# Fitting an antibody to a Streptomyces SH3 domain-containing protein

How does an antibody grip a surface where greasy side chains, exposed backbone and charges of both signs lie close together? Covering the greasy parts is favorable, but each polar group buried with them needs a partner to replace the water it loses. That is the problem posed by the strands and loops of this site on an SH3 domain-containing protein from Streptomyces.

The target sequence: MKSVVRRRGAIVAALSAGALALATGNASAANALIHVTSGAGAGVYNTTHTRFGKVGIPDLGFGDAIVADCWDRGDNLSNHGNVWYHTVSERYTAGTGQELFVTGWTYGAYVDGNEAFHSGDIPEC

The starting antibody Fv: VH: QVQLVQSGAEVKKPGASVKVSCKAFGYTFTKYYMHWVRQAPGQGLEWVGWINPRIGNTRYAQKFQGRVTMTRDTSISTAYMELSRLRSDDTAVYYCARNVRKYSINAFGYWGQGTMVTVSS VL: DIQMTQSPSSVSASVGDRVTIACQASQSLYKYLNWYQQRPGKAPQLLIYKASTLHSGVPSRFSGSGSGTDFTLTINSLQPEDFATYYCQQFVTIPATFGGGTKLEIK

In silico complex, binder last:
């Protein structure tokens, strides 16, 4: 019997080798490393609503990455949807190479075009 | 009421290992990071590392890399810190601490009572 | 590593006084500077996070300010229970680091 386990960042048999098939779920149990593939520039915000401002670290650009642990609904920017990633850390891979642990919210469309959301890589908050 | 309850004091000889436990109450254990911070007698505070209990991944301060292992058991809402190859300058109170809010890992809002680890020959 | 420098290392004051404690970081923390109080023999307790946000249950006589590299904790109208050691702390980069502490003593 063959089991297929779907999870972020690796393939795991959910249980012992002879026992379990794991169907795809609606949410991942893991933090995701999400590469910034949009050219729009992703700001890190205090909430999922932009009126409360950015946290004050540099916007993430193409080639940077975030570590996210869940998604939630918020502002719909320029009609690109309402999906926001809760951002645990920021990796400025295309620039300084530094990782910052400044928690905030990034607009999924401006990070990776909502790919992590559509793939189920992180759970709803 | 968030509460973190740590295991009791330990006396160890140099070269031994110690494993400190931190049992969590009053919140969903897997939704918050657990940090470990130590304080040598009469000294300031030193961060050791953190664990994300949901998936078990960790980050350690470089000076502890290779000697510290942080683990957890989600079935009993308990985090562990093991420090090996102990030496006299590891003598300290070891604290577990949870982040202040679910989505803010930078600040340590709730602390265990501390576990004194004494390393003496 | 981000170095955190507190001043003064100790201060003597009387009940009712206003005290300020400074913390300087070796690089920008933006607003992500936290303050803790530690009474003798007790675990630290969070007072302020994100430079100026009071933690739940912290009296309003405590306030924080600053951004970038320079931060201040202010205690207005000192009370007897405020005589303790105070630490600033960052976790913008790994490792998280603390200031050396400021011991606030009764005059």
């Amino acid at each position: 019997m063959k089991s297929v386990v779907r999870r972020r960042g690796a393939i795991v048999a959910a249980l012992s080798a002879g026992a379990l098939a794991l169907a795809t779920g609606n949410a991942s149990a893991a933090n995701a490393l999400i590469h910034v593939t949009s050219g729009a520039g992703a700001g890190v915000y205090n909430t999922t609503h932009t009126r409360f401002g950015k946290v004050g670290i540099p916007d993430l650009g193409f080639g940077d990455a975030i570590v996210a642990d869940c998604w939630d609904r918020g502002d719909n920017l320029s009609n690109h949807g309402n999906v926001w990633y809760h951002t645990v850390s920021e990796r400025y891979t295309a620039g300084t190479g530094q990782e910052l642990f400044v928690t905030g919210w990034t607009y999924g469309a401006y990070v990776d075009g909502n790919e992590a959301f559509h793939s189920g890589d992180i759970p709803e908050c | 009421q968030v509460q973190l309850v740590q295991s009791g004091a330990e006396v160890k000889k140099p070269g031994a290992s110690v494993k400190v436990s931190c049992k969590a109450f009053g919140y969903t254990f897997t939704k918050y990071y657990m940090h470990w911070v130590r304080q040598a007698p009469g000294q300031g505070l030193e961060w050791v590392g953190w664990i994300n209990p949901r998936i078990g991944n960790t980050r350690y301060a470089q000076k502890f890399q290779g000697r510290v292992t942080m683990t957890r058991d989600t079935s009993i809402s308990t985090a562990y810190m093991e420090l090996s190859r102990l030496r006299s300058d590891d003598t300290a109170v070891y604290y577990c601490a949870r982040n202040v809010r679910k989505y803010s890992i930078n600040a340590f809002g709730y602390w265990g009572q501390g576990t004194m680890v004494t390393v003496s020959s | 590593d981000i170095q955190m420098t507190q001043s003064p290392s100790s201060v003597s004051a009387s009940v009712g006084d206003r005290v300020t404690i400074a913390c300087q970081a070796s690089q920008s923390l933006y607003k992500y500077l936290n303050w803790y109080q530690q009474r003798p023999g007790k675990a630290p307790q969070l007072l302020i996070y994100k430079a100026s946000t009071l933690h739940s249950g912290v009296p309003s006589r405590f306030s924080g300010s600053g951004s970038g590299t320079d931060f201040t904790l202010t205690i207005n109208s000192l009370q007897p229970e405020d005589f303790a050691t105070y630490y600033c702390q960052q976790f913008v980069t790994i490792p998280a680091t603390f200031g050396g502490g400021t011991k606030l003593e009764i005059k």

All structures and outcomes here are computed predictions, untested by experiment. The prefixes H: and L: mark the antibody's heavy and light chains, and numbered residues without a prefix belong to the target. Numbering is sequential along each chain and follows no antibody scheme. Each candidate is built from, and compared with, the incumbent, meaning the best design so far.

## H:Asn57 to Glu

H:Asn57, in CDR-H2, makes no lasting contact with the target. How would affinity compare with glutamate in its place?

Predicted affinity is higher, and this candidate becomes the incumbent. The glutamate only grazes Asn31. Elsewhere, L:Gln27 gains a hydrogen bond to Gln98, L:Tyr32 gains one to the Val55 backbone, and L:Val92 settles against Leu100, while L:Phe91 eases off Phe101. The benefit may therefore be indirect.

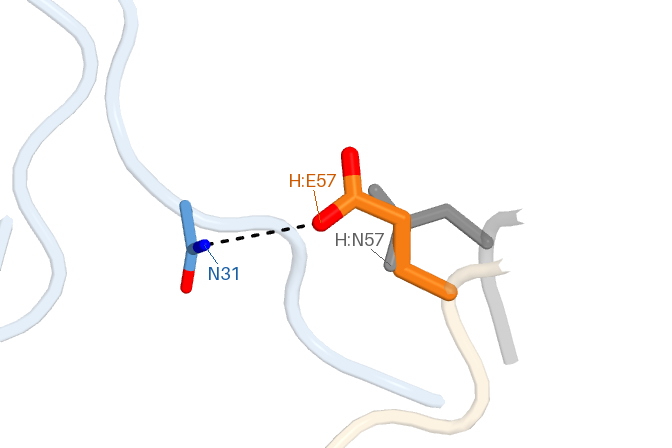
H:Asn57 to Glu beside Asn31, with the old side chain gray, the new one orange and target residues blue. The close-ups each come from a single predicted structure, whose polar contacts are dashed; the description keeps to bonds found in a majority of the models.

## H:Gly56 to Tyr and L:Tyr32 to Asn

H:Gly56 in CDR-H2 has no regular target partner, while L:Tyr32 in CDR-L1 hydrogen-bonds to the Val55 backbone and rests on Val102. Is a candidate with tyrosine and asparagine, respectively, an improvement?

No, it is predicted to be roughly equal, and the incumbent stays. The asparagine keeps the Val102 contact without the hydrogen bond, and packing elsewhere shows both gains and losses. That bond may be dispensable, though the other changes could mask its loss.

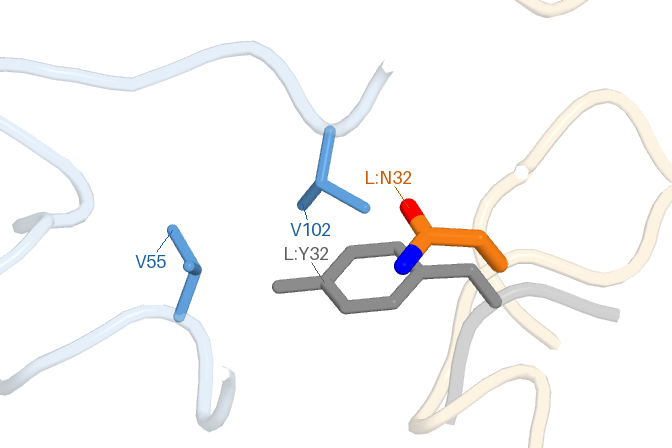
L:Tyr32 to Asn, with Val55 and Val102.

## L:Phe91 to Ser

L:Phe91 in CDR-L3 only brushes Phe101. Would serine help or hurt the interaction?

Neither, according to the prediction, so the swap is dropped. Serine also brushes Phe101, suggesting that the large ring adds little here.

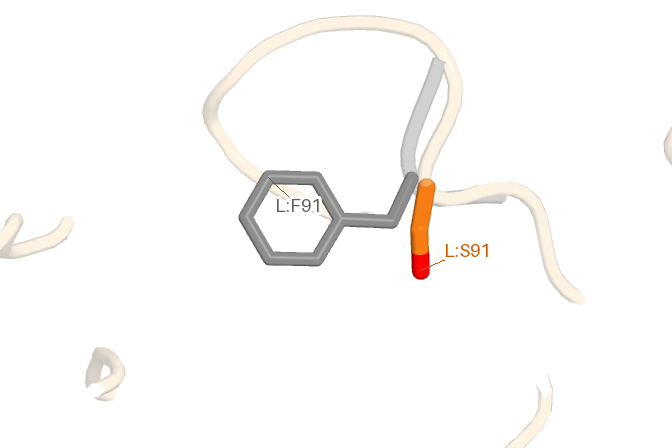
The site of L:Phe91 to Ser, with no target residue near enough to draw.

## H:Arg54 to Tyr

In the incumbent, H:Arg54 of CDR-H2 makes glancing contact with Asp69 and Pro123. Does tyrosine leave binding intact?

No, it impairs predicted binding, and arginine stays. The tyrosine lies against Ser28 and Ala29, and the antibody shifts. H:Tyr103 loses its packing with His86, H:Ile105 leaves Phe101, and L:Gln27 loses its bond to Gln98. Accommodating the ring seems to cost more across the interface than it gains locally.

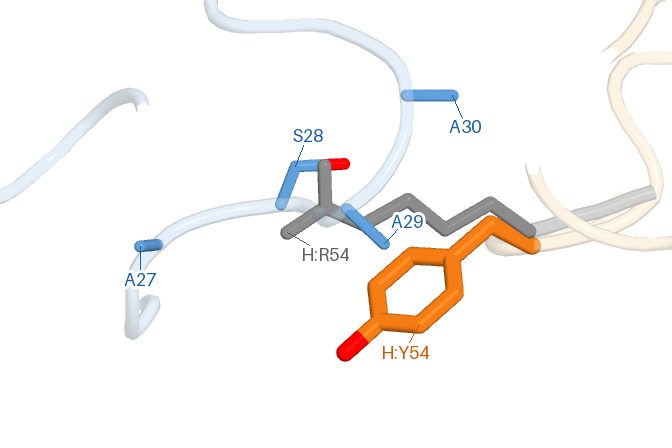
H:Arg54 to Tyr near Ser28 and Ala29, with the old binder laid onto the new pose.

## H:Arg59 to Ser

H:Arg59 in CDR-H2 forms a salt bridge with Glu99 but also sits near the like-charged Arg91. Does binding go down with serine here?

Yes, modelled binding goes down, and the incumbent holds. Serine finds no steady partner, and the pose changes. The salt bridge probably outweighs any repulsion from Arg91.

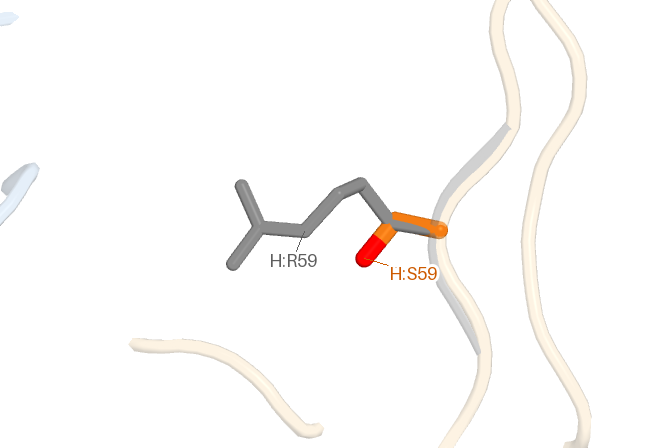
H:Arg59 to Ser, with the old binder superimposed on the new pose.

## L:Leu29 to Ile

L:Leu29 in CDR-L1 has no sustained contact with the target. Imagine a candidate differing only by isoleucine here: how would its affinity compare?

It is predicted to be higher, and the swap is carried forward. Isoleucine has no sustained contact either, so contacts do not explain the gain. Its branching nearer the backbone might help position neighboring L:Tyr30.

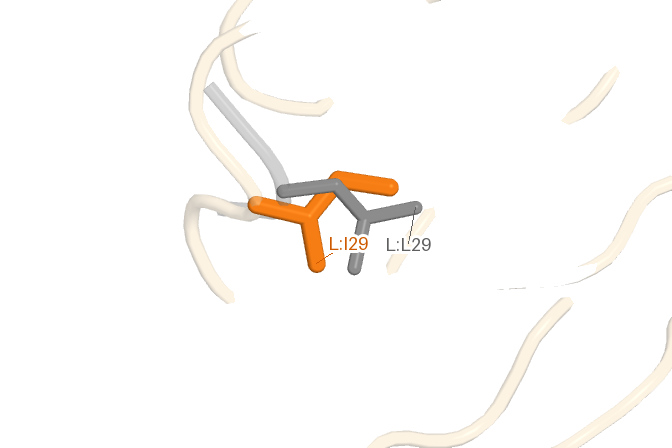
The site of L:Leu29 to Ile, with no target residue in drawing range.

## L:Tyr30 to Arg and L:Val92 to Thr

L:Tyr30 in CDR-L1 nestles against Ile57, Pro58 and Leu100. L:Val92 in CDR-L3 also touches Leu100, and its backbone hydrogen-bonds to that of Phe101. Do arginine at the first position and threonine at the second improve on the incumbent?

No, the prediction is a large step backward, and both are discarded. The candidate cannot be placed reliably on the target, so its contacts are unknown. Both swaps bring polar groups to a hydrophobic patch, a plausible cause, but neither can be blamed alone.

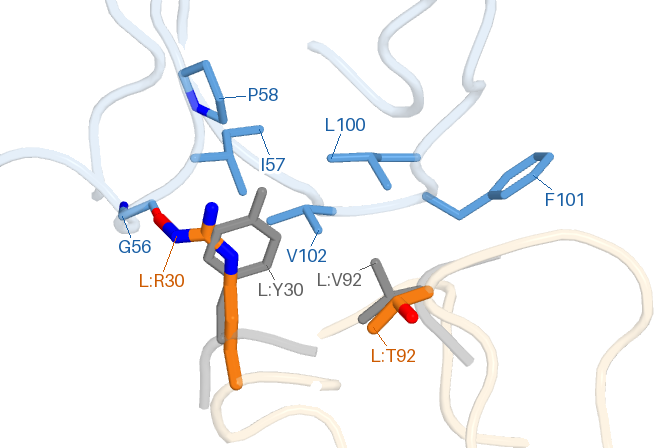
L:Tyr30 to Arg and L:Val92 to Thr, with Ile57, Pro58, Leu100 and Phe101.

## H:Asn99 to Ser and H:Tyr103 to Arg

In CDR-H3, H:Asn99 has no stable target contact, while H:Tyr103 leans on His86. Would serine and arginine, respectively, help or hurt?

They help predicted binding, and both enter the incumbent. The serine still lacks a target partner. The arginine keeps the His86 contact, lies along Asp69 and Cys70, and forms a salt bridge with Asp69. That charge pairing is an appealing explanation, although this candidate alone cannot separate the two swaps.

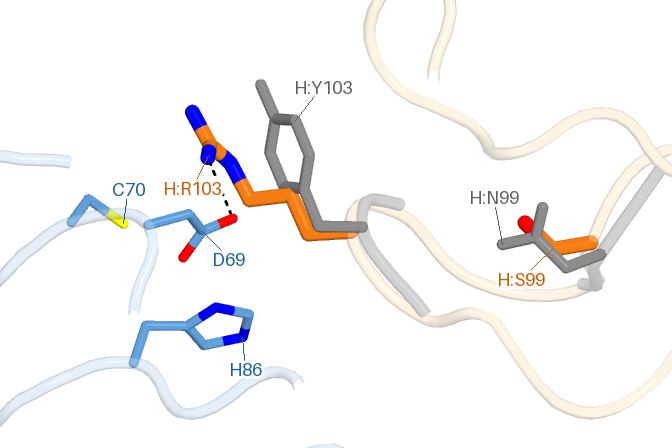
H:Asn99 to Ser and H:Tyr103 to Arg, with Asp69, Cys70 and His86.

## H:Gly56 to Arg

H:Gly56 still makes no lasting target contact. Does a long, positive arginine leave binding intact?

Yes, computed binding is essentially untouched, and glycine is retained. The arginine gains no steady contact, so its charge presumably stays in water.

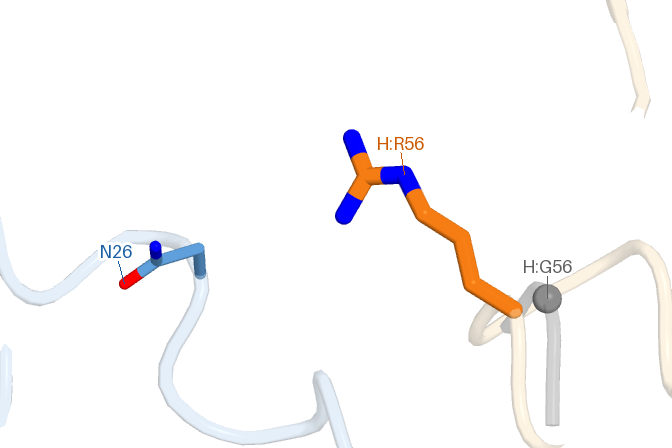
H:Gly56 to Arg, with Asn26.

## H:Gly56 to Asn

Does binding fall if the same unengaged glycine becomes a small, neutral asparagine?

No, it is expected to stay level, and the incumbent is unchanged. Asparagine also finds no regular partner. Together with the arginine and tyrosine candidates, this suggests a tolerant position outside the working interface.

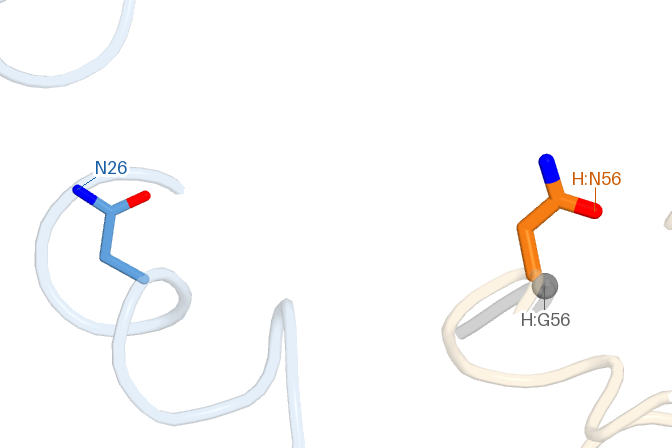
H:Gly56 to Asn, with Asn26.

## H:Asn106 to Gly and L:Val92 to Ile

H:Asn106 in CDR-H3 hydrogen-bonds to the Phe101 backbone. L:Val92 does so through its own backbone and also touches Leu100. How would affinity compare with glycine and isoleucine in their respective places?

Predicted affinity is comparable, and neither swap is kept. Glycine loses the hydrogen bond. Isoleucine preserves valine's contacts and adds Val102, while L:Tyr30 loses touch with Leu100. Extra packing may offset the losses, or each change may simply matter little.

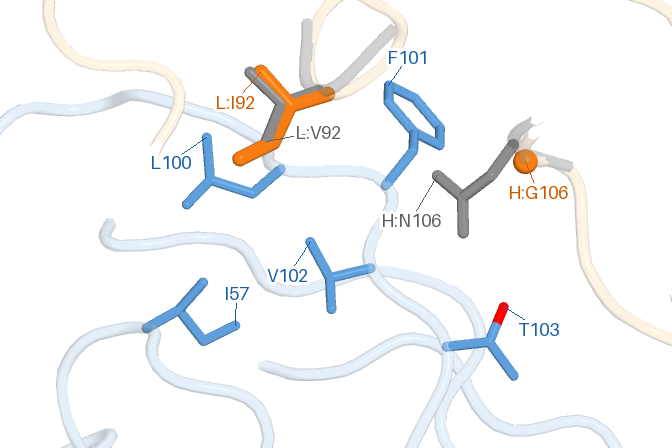
H:Asn106 to Gly and L:Val92 to Ile, with Leu100, Phe101 and Val102.

## H:Arg103 to Tyr

H:Arg103 lies against Asp69, Cys70 and His86 and pairs its charge with Asp69. Is restoring tyrosine, while keeping H:Ser99, an improvement?

No, it is a predicted step backward, so arginine remains. Tyrosine touches only His86. This swap isolates the position and supports the inference that arginine's salt bridge and wider packing underlie the earlier gain.

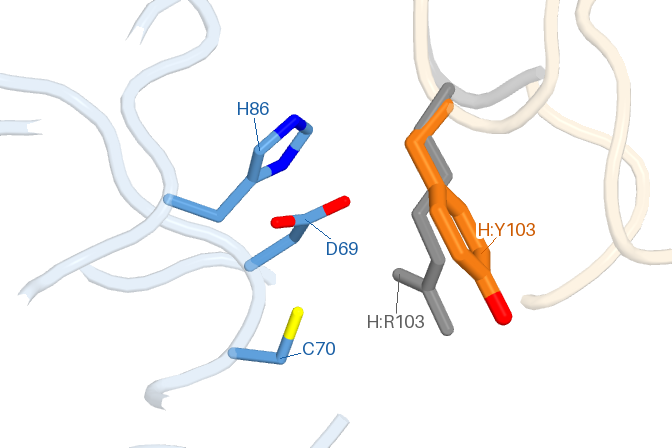
H:Arg103 to Tyr, with Asp69, Cys70 and His86.

## L:Tyr30 to Asp

L:Tyr30 covers Ile57, Pro58 and Leu100. Would aspartate help or hurt?

It hurts predicted binding greatly and is not adopted. Aspartate gives up that packing and merely skims Val55 and Gly56. A short, charged side chain is probably a poor cover for this greasy patch. The earlier candidate with arginine here fits that reading, though it carries a second swap.

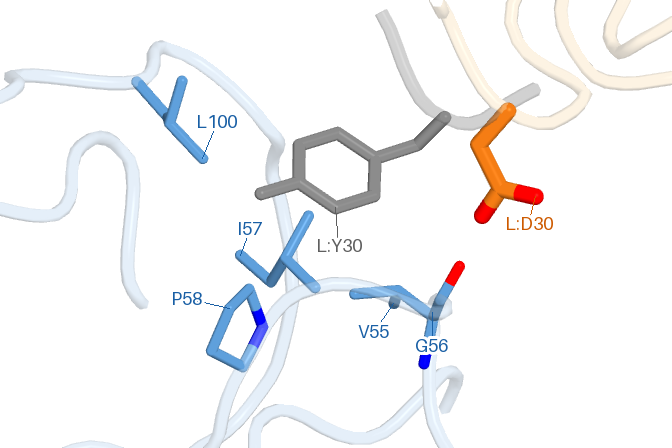
L:Tyr30 to Asp, with Val55, Gly56, Ile57, Pro58 and Leu100.

## H:Tyr33 to Gln

H:Tyr33 in CDR-H1 lightly touches Asn31 and Val88. Does glutamine leave binding intact?

No, modelled binding is severely impaired, and tyrosine stays. Glutamine makes no steady target contact. H:Ser104 loses its hydrogen bond and packing with Thr103, while H:Trp50 comes to rest on Phe101. The tyrosine's own faint contacts hardly explain so large a loss, so its ring may be bracing CDR-H3.

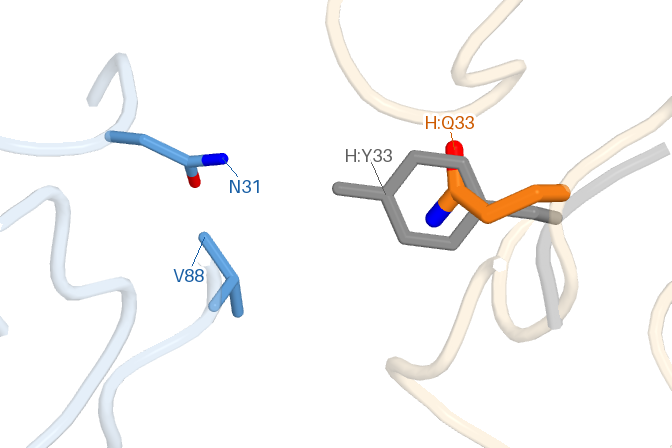
H:Tyr33 to Gln, with Asn31 and Val88.

## Which design comes out best?

The best design combines H:Asn57 to Glu, H:Asn99 to Ser, H:Tyr103 to Arg and L:Leu29 to Ile. It is predicted to bind far better than the starting antibody, and its interface is modelled with confidence.

Its sequence: VH: QVQLVQSGAEVKKPGASVKVSCKAFGYTFTKYYMHWVRQAPGQGLEWVGWINPRIGETRYAQKFQGRVTMTRDTSISTAYMELSRLRSDDTAVYYCARSVRKRSINAFGYWGQGTMVTVSS VL: DIQMTQSPSSVSASVGDRVTIACQASQSIYKYLNWYQQRPGKAPQLLIYKASTLHSGVPSRFSGSGSGTDFTLTINSLQPEDFATYYCQQFVTIPATFGGGTKLEIK

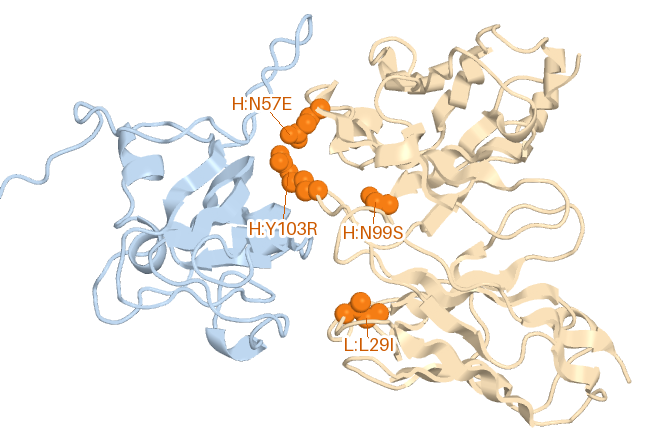
The whole final complex, with the target pale blue, the binder pale orange and side chains that differ from the start as orange spheres.

## What does this target want from a binder?

The predictions favor hydrophobic cover for the greasy residues, with tyrosine at L:30 over Ile57, Pro58 and Leu100. In the final model, L:Val92 meets Leu100, L:Tyr32 meets Val102, and L:Ile94 and H:Ile105 meet Phe101. The polar groups among them have partners too: L:Val92 and H:Asn106 hydrogen-bond to the Phe101 backbone, and H:Ser104 to Thr103.

They also favor arginine opposite the acids, at H:103 for Asp69 and at H:59 for Glu99. Arginine is preferred to tyrosine at H:54, where in the final model it hydrogen-bonds to Asn31 and the Ala29 backbone. Tyrosine at H:33, glutamate at H:57 and isoleucine at L:29 are favored despite little or no direct contact, whereas the swaps tried at H:56 and L:91 change little.

The predictions argue against putting a charge on the patch beneath L:Tyr30, removing either salt bridge, or treating H:Tyr33 as expendable because its contacts look slight.